Substitutions in a nanobody against a Chloroflexota flavin reductase like protein

The target was a flavin reductase like domain-containing protein from Chloroflexota, possibly just one domain of it.

Target sequence: MLNENDGLRQVMRNWASGVTIVTAAAESIHHGMTVSSFTSISLQPPQVLVSLEKTSRTHELAQRSGYFGITILAQDQEAISDRFAGRISTMNENRFEGLAIETLTSGAPFIIGGLAYLDCHIVHTYDSGTHTLFIGEVIAMRTAQTGQPLLYYDREYRTLG

Starting nanobody, numbered sequentially: QVQLQESGGGLVQPGGSLRLSCSASGSISSPRLMGWYRQALGKQRELVANININGNPYYIDSVKGRFTISRDNAKNMVYLQMNSLKPEDTAVYFCNARVIRRSRYSTIEEYWGQGTQVTVSS

Modelled complex:
């Protein structure tokens, strides 16, 4: 019988996903975090879902502003993913240092170099233990460039073959 | 053009209660986000609470459990019930509304009221 935490961690190594950076800004402060728990919900209305840990700075800023942004990462952005996952300790105080960013409508920062941007206003939140599920209605979006996505599978970054 | 009008401010004793109201008038569909900010003398304006169109509220830590935000979408009203008031709650309270204008590119229009004074006696 699998240990609950270890068992789920092992099972989820079989789930392949794209990689996103979820961002938010409020009161002249911004932050972001790497998120693979992103999904599209519907086209009409245009809605997406992300799951954010309640203790994260991004969670707080999204709640304060009422908005969040999503950057879908390109295959050459592994370093960005590691940085926003907190794996580069010298940059955790300012994860955006040295990065070019842009905004669309909400003021959430989007990382230049990503494939696509989704700017979302929060329409629902649901308490889910250590996390809050955020359902966002997409209020602005852009396909920023053509290219192949960064993938995550079996605890490694992958690319399309 | 949208105008926001606050009411319900005043002078109260510590431990007392006030209820702030804000109405939005003009050519406006229901704002996607409404909220209350406050500005104490010599300080920057800070968020107190906001509430989205589906009634999900958010509160800053210093007011959780004492303040309750609510809204009436049909009347374009937002309310802030303030209980157990403390001297540090003394401030001008401003209503805020954010409206999404759908066009070729969606934009966010932000509106502010003129403010209502809340004073909690020391």
């Amino acid at each position: 019988m699998l240990n609950e935490n270890d068992g789920l961690r092992q099972v989820m190594r079989n789930w392949a996903s794209g990689v996103t950076i979820v961002t938010a800004a409020a009161e002249s402060i911004h932050h972001g975090m790497t998120v693979s728990s992103f999904t599209s919900i519907s086209l009409q209305p245009p809605q997406v879902l992300v799951s954010l840990e309640k203790t994260s700075r991004t969670h707080e800023l999204a709640q304060r502003s009422g908005y969040f942004g999503i950057t879908i990462l390109a295959q050459d952005q592994e370093a960005i993913s590691d940085r926003f996952a907190g794996r580069i300790s010298t940059m955790n105080e300012n994860r955006f240092e040295g990065l070019a960013i842009e905004t669309l409508t909400s003021g959430a920062p989007f990382i230049i170099g990503g494939l696509a941007y989704l700017d979302c206003h929060i329409v629902h939140t649901y308490d889910s233990g250590t996390h809050t599920l955020f359902i966002g209605e997409v209020i602005a979006m852009r396909t920023a460039q053509t290219g192949q996505p960064l993938l995550y599978y079996d605890r490694e970054y992958r690319t399309l073959g | 053009q949208v105008q926001l009008q606050e009411s319900g401010g005043g002078l109260v004793q510590p431990g007392g209660s006030l209820r702030l109201s804000c109405s939005a008038s003009g050519s406006i569909s229901s704002p996607r986000l409404m909220g209350w900010y406050r500005q104490a003398l010599g300080k920057q304006r800070e968020l107190v609470a906001n509430i989205n169109i589906n009634g999900n509220p958010y509160y800053i830590d210093s007011v959780k459990g004492r303040f309750t935000i609510s809204r009436d979408n049909a009347k374009n009203m937002v309310y802030l019930q303030m209980n157990s008031l403390k001297p540090e709650d003394t401030a001008v309270y401003f209503c805020n509304a954010r409206v999404i204008r759908r066009s070729r590119y969606s934009t966010i229009e932000e509106y502010w009221g003129q403010g209502t004074q809340v004073t909690v006696s020391s």

All structures and binding effects here were computed, and none was measured in a lab.

1. R32L+N54V. The binder's Arg32, in CDR1, lay against target His121 and formed a salt bridge with Glu137. Asn54, in CDR2, hydrogen-bonded to the target's Val123 backbone and touched His124. Carrying both substitutions, the binder was predicted to bind far worse than the parent, here the starting design. No reliable complex emerged. Two polar side chains had become hydrophobic at once, so neither could be singled out.

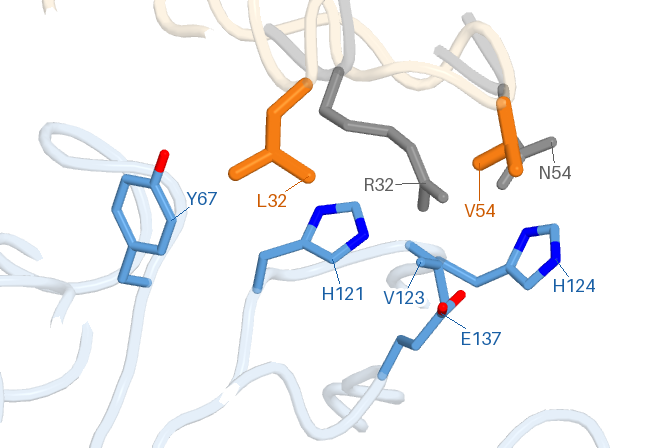
R32L+N54V near target His121, Val123, His124 and Glu137, with old side chains gray, new ones orange and target residues blue. Here and below, any dashes link polar atoms that lie close in one sampled model; a bond that most other predictions lack is treated as absent in the text.

2. R32D. This reversed the charge of the residue facing target His121 and Glu137. It produced tighter predicted binding and became the parent. Asp32 still touched His121, but the salt bridge was gone, as were binder Asn56's hydrogen bond to target Thr125 and binder Ile108's contact with target Ile139. That salt bridge was apparently dispensable, though the contacts did not explain the gain.

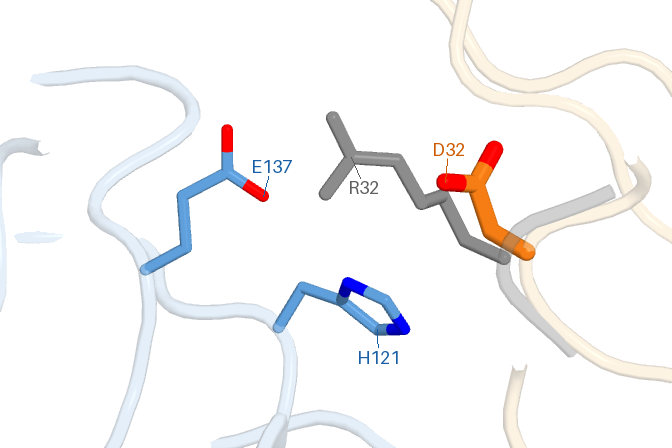
R32D with target His121 and Glu137.

3. R102H. The binder's Arg102, in CDR3, also formed a salt bridge with target Glu137. In simulations, this mutant was predicted to bind far less favorably than the parent and found no dependable position. Histidine is shorter and mostly neutral, so it probably could not maintain the charge pairing.

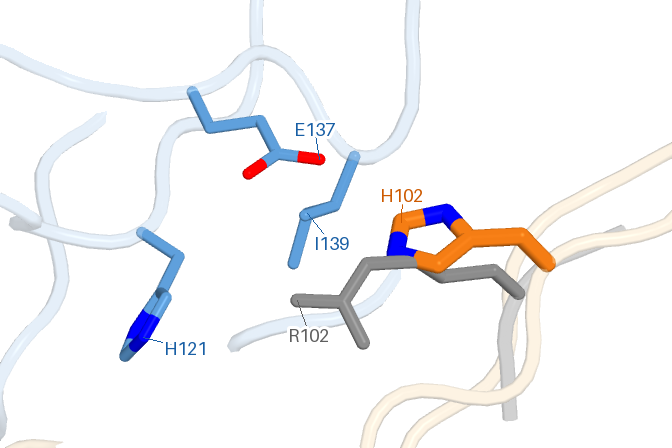
R102H with target His121, Glu137 and Ile139.

4. R98P. Arg98, in CDR3, hydrogen-bonded to the backbone of target Ser65. For this mutant, predicted binding deteriorated. Pro98 only grazed target Tyr67 and the binder shifted, its Asn50 gaining a hydrogen bond to the Gln63 backbone and its Asn52 losing one to the Ile122 backbone. Proline's short ring, with no hydrogen-bond donor, likely offered this patch too little.

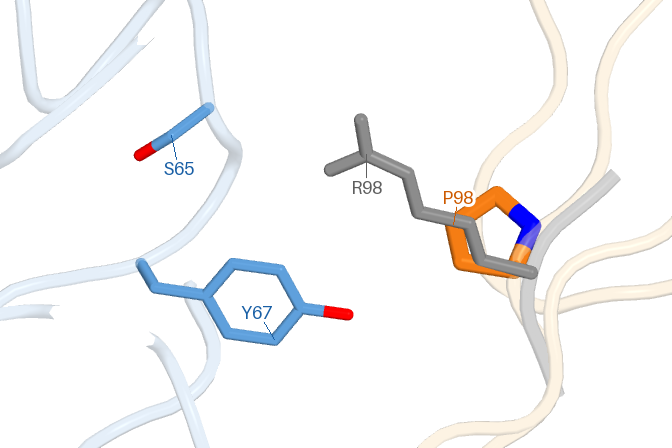
R98P with target Ser65 and Tyr67.

5. S106D. Ser106, in CDR3, hydrogen-bonded through its backbone to target Thr105, and both bonded to the Ile139 backbone and rested against that residue. The predicted result was a large regression from the parent, with no trustworthy binding arrangement. A carboxylate may have been costly to bury beside hydrophobic Ile139.

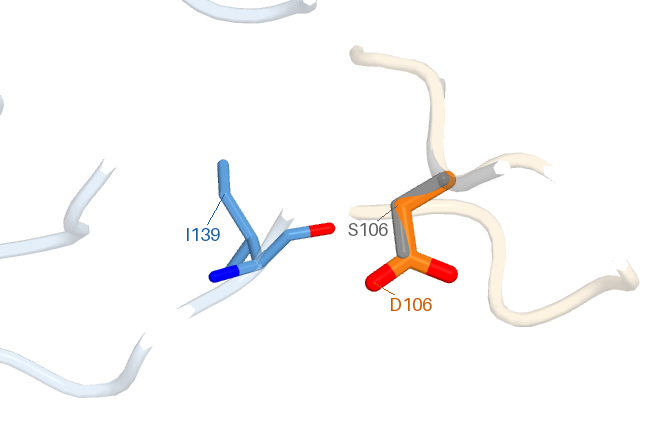
S106D, overlaid on the parent's pose, with target Ile139.

6. N54I+Y58Q. Asn54 met the target's Val123 backbone and His124, while Tyr58, also in CDR2, lay against target Gln63 and Arg64. With this pair, the binder was expected to bind far worse than the parent. The model could not place it convincingly. Isoleucine lacks asparagine's amide and glutamine lacks tyrosine's ring, and either loss could have mattered.

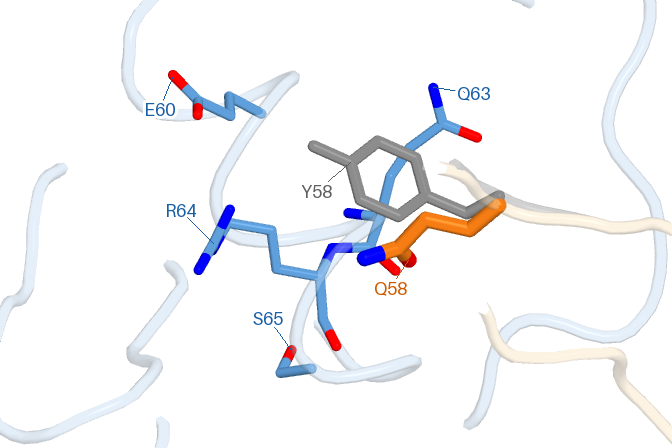
Y58Q, overlaid on the parent's pose, with target Glu60, Gln63, Arg64 and Ser65.

7. Y58E+R98Y. Tyr58 covered target Gln63 and Arg64, and Arg98 reached the Ser65 backbone. Together these substitutions produced much weaker predicted binding. With no credible complex to inspect, this mutant could not distinguish the effect of a ring removed at 58 from that of one added at 98.

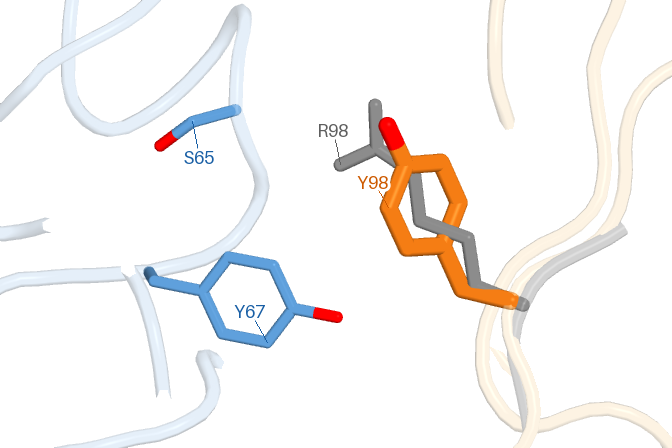
R98Y, overlaid on the parent's pose, with target Ser65 and Tyr67.

8. I108Y. The binder's Ile108, in CDR3, nestled against target Tyr67, Thr105 and Ser106. In the modelled complex, the mutant was expected to bind far less favorably than the parent, and its placement was uncertain. Tyrosine was plausibly too bulky for a spot that suited a compact, branched side chain.

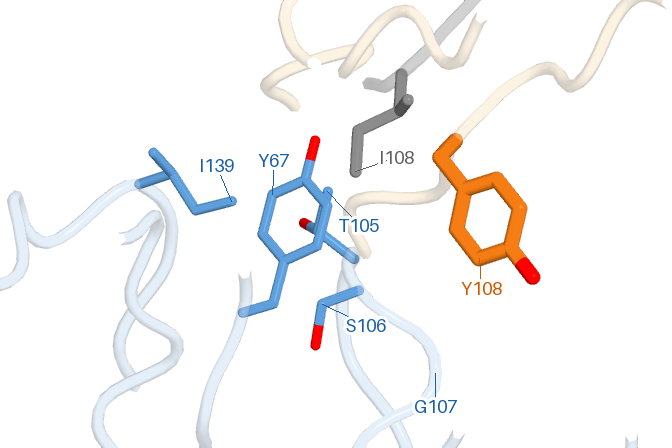
I108Y with target Tyr67, Thr105, Ser106 and Ile139.

9. N56D+S106P. Asn56, in CDR2, only brushed target Val123, His124 and Thr125, whereas binder Ser106 hydrogen-bonded to Thr105 and Ile139. Predicted binding improved, and this mutant became the parent, with R32D retained. Asp56 sat against His124 and bonded to the Thr125 backbone, and binder Asn50 gained a bond to the Gln63 backbone. Pro106 lost serine's bonds, just skimming Thr105, Ile139 and Ala140. A firmer CDR2 contact or a stiffer CDR3 might have helped, but neither substitution was tested alone.

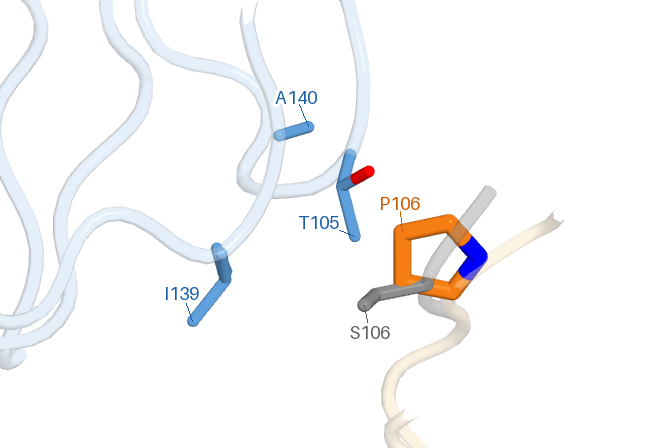
S106P with target Thr105, Ile139 and Ala140.

10. D56H. Asp56 touched target His124 and hydrogen-bonded to the Thr125 backbone. The computed result was essentially no change from the parent, which was kept. His56 lay against both His124 and Thr125 and hydrogen-bonded to them. This suggested that the position needed a polar group able to reach the strand more than a negative charge.

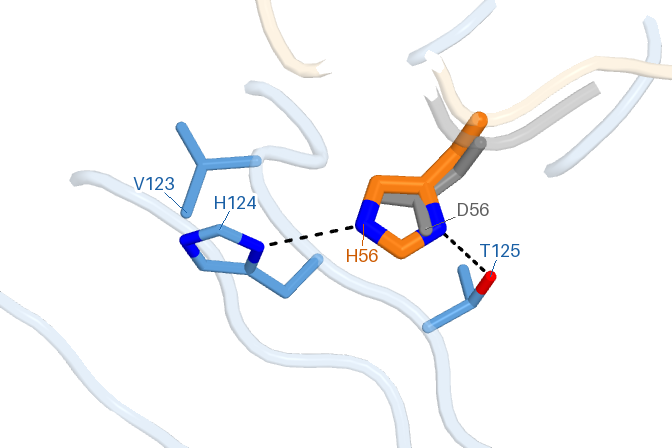
D56H with target Val123, His124 and Thr125.

11. D56S+R102S. Asp56 engaged target His124 and Thr125, and Arg102 paired with Glu137. Carrying the two serines, the binder was predicted to bind far worse than the parent. Ser56 made only glancing contact with Val123, His124 and Thr125, and Ser102 had no lasting partner. Both were probably too short, although their shares of the loss were unclear.

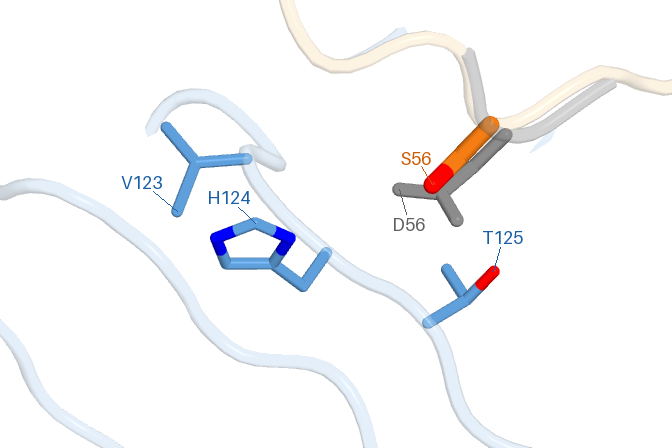
D56S with target Val123, His124 and Thr125.

12. Y58Q+I100L. Tyr58 rested on target Gln63 and Arg64, and Ile100, in CDR3, on His121 and Ile139. This pair produced much weaker modelled binding, without a well-defined complex. Y58Q had now appeared in two such mutants, which cast suspicion on it, but the differently branched leucine could also have fitted poorly.

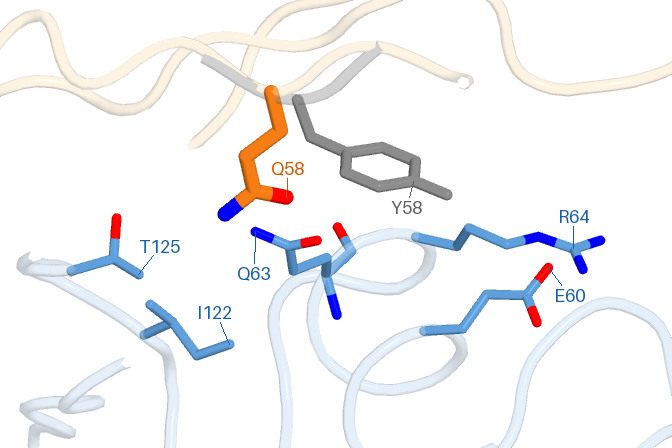
Y58Q with target Glu60, Gln63, Arg64, Ile122 and Thr125.

13. R102G. This removed the side chain paired with target Glu137. In simulations, the mutant was predicted to bind less favorably than the parent. Gly102 made no consistent contact with the target. Taken with the histidine and serine mutants, this pointed to a need for arginine's reach and positive charge.

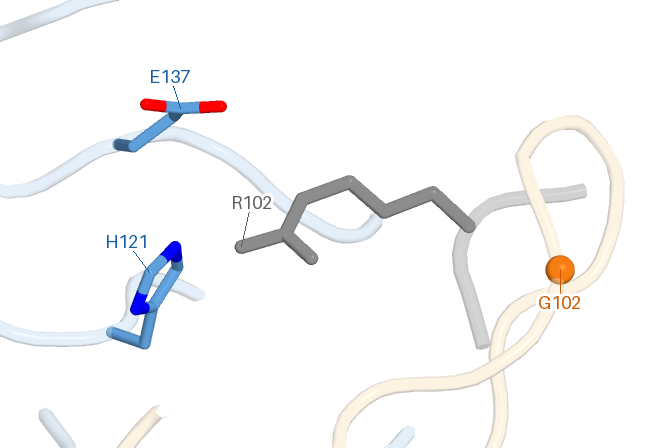
R102G with target His121 and Glu137.

14. D56P. Asp56 lay on target His124 and bonded to the Thr125 backbone. For this mutant, predicted binding deteriorated sharply. Pro56 scarcely reached Thr125, and a new contact between binder Pro106 and target Ile139 did not compensate. Proline could not supply the hydrogen bonding that aspartate and histidine shared, and it may also have distorted CDR2.

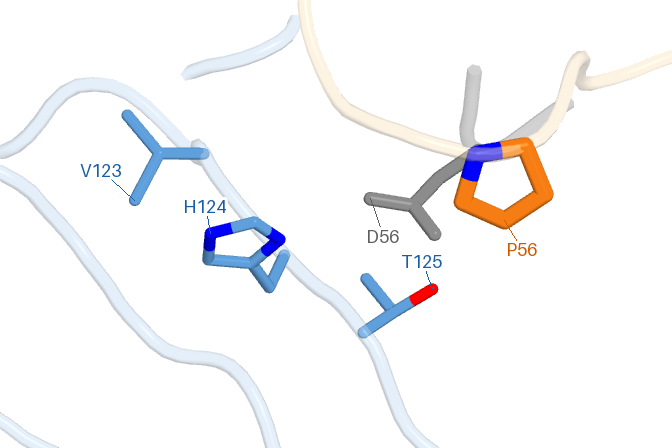
D56P with target Val123, His124 and Thr125.

15. R98H. Arg98 donated a hydrogen bond to the target's Ser65 backbone. The predicted result was an improvement on the parent, so the substitution was carried forward. His98 both hydrogen-bonded to target Tyr67 and lay against it, and binder Arg102 added close contact with Glu137. A small polar ring seemed to suit Tyr67, providing what proline could not with less bulk than tyrosine.

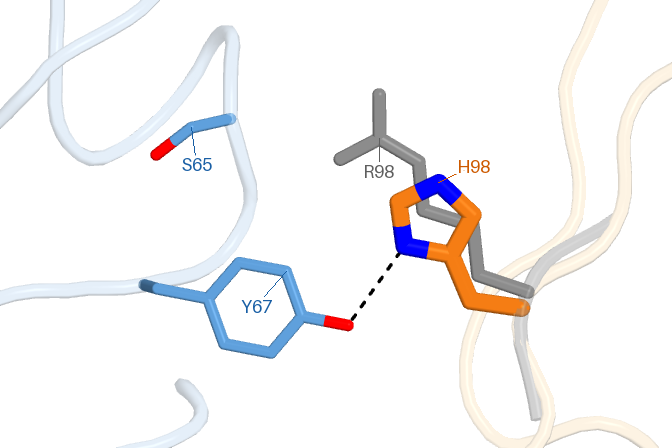
R98H with target Ser65 and Tyr67.

16. Y58E. Tyr58 still lay against target Gln63 and Arg64. Carrying glutamate there, the binder was predicted to bind far worse than the parent, and no convincing complex formed. Although glutamate could in principle pair with Arg64, the broad aromatic face apparently mattered more. This substitution could also have sufficed for the loss in mutant 7, leaving R98Y unresolved.

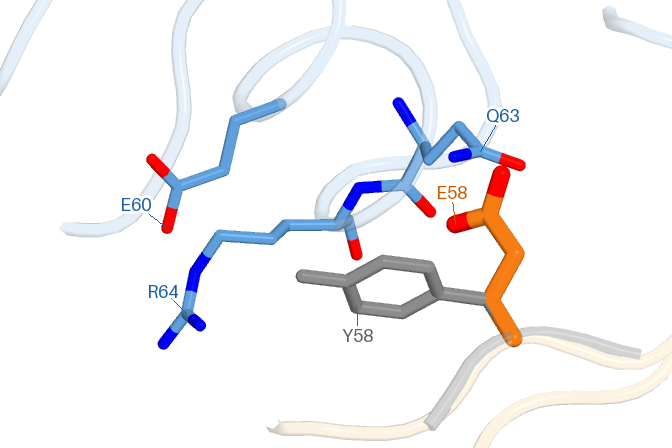
Y58E, overlaid on the parent's pose, with target Glu60, Gln63 and Arg64.

The best design was mutant 15, R32D+N56D+R98H+S106P. It was predicted to bind far better than the starting nanobody, with a confidently modelled interface.

Final sequence: QVQLQESGGGLVQPGGSLRLSCSASGSISSPDLMGWYRQALGKQRELVANININGDPYYIDSVKGRFTISRDNAKNMVYLQMNSLKPEDTAVYFCNAHVIRRSRYPTIEEYWGQGTQVTVSS

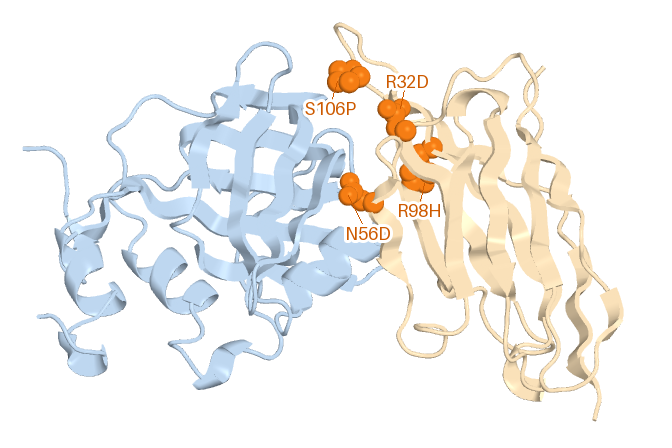
The final complex, with the target pale blue, the binder pale orange and side chains that differ from the start as orange spheres.

Against this target, the predictions favored a polar CDR2 that bonded to exposed backbone: binder Asn50 to Gln63 and Arg64, Asn52 to Ile122 and Val123, and Asn54 to Val123. They also favored aspartate or histidine at binder position 56 beside His124, and Tyr58 on the helical Gln63 and Arg64, with framework Leu47 alongside. In CDR1, aspartate outperformed arginine at 32, next to target His121.

In CDR3, the predictions favored histidine at 98 against target Tyr67 and arginine at 102 for Glu137. Compact, hydrophobic Ile100 and Ile108 sat around target Ile139, and proline was accommodated at 106 beside Ala140.

The substitutions to avoid, by these predictions, were glutamate at 58, proline at 56 or 98, short uncharged residues at 102, aspartate at 106 and tyrosine at 108. Hydrophobic residues at 54 and glutamine at 58 also looked unfavorable, but were only tested alongside other substitutions.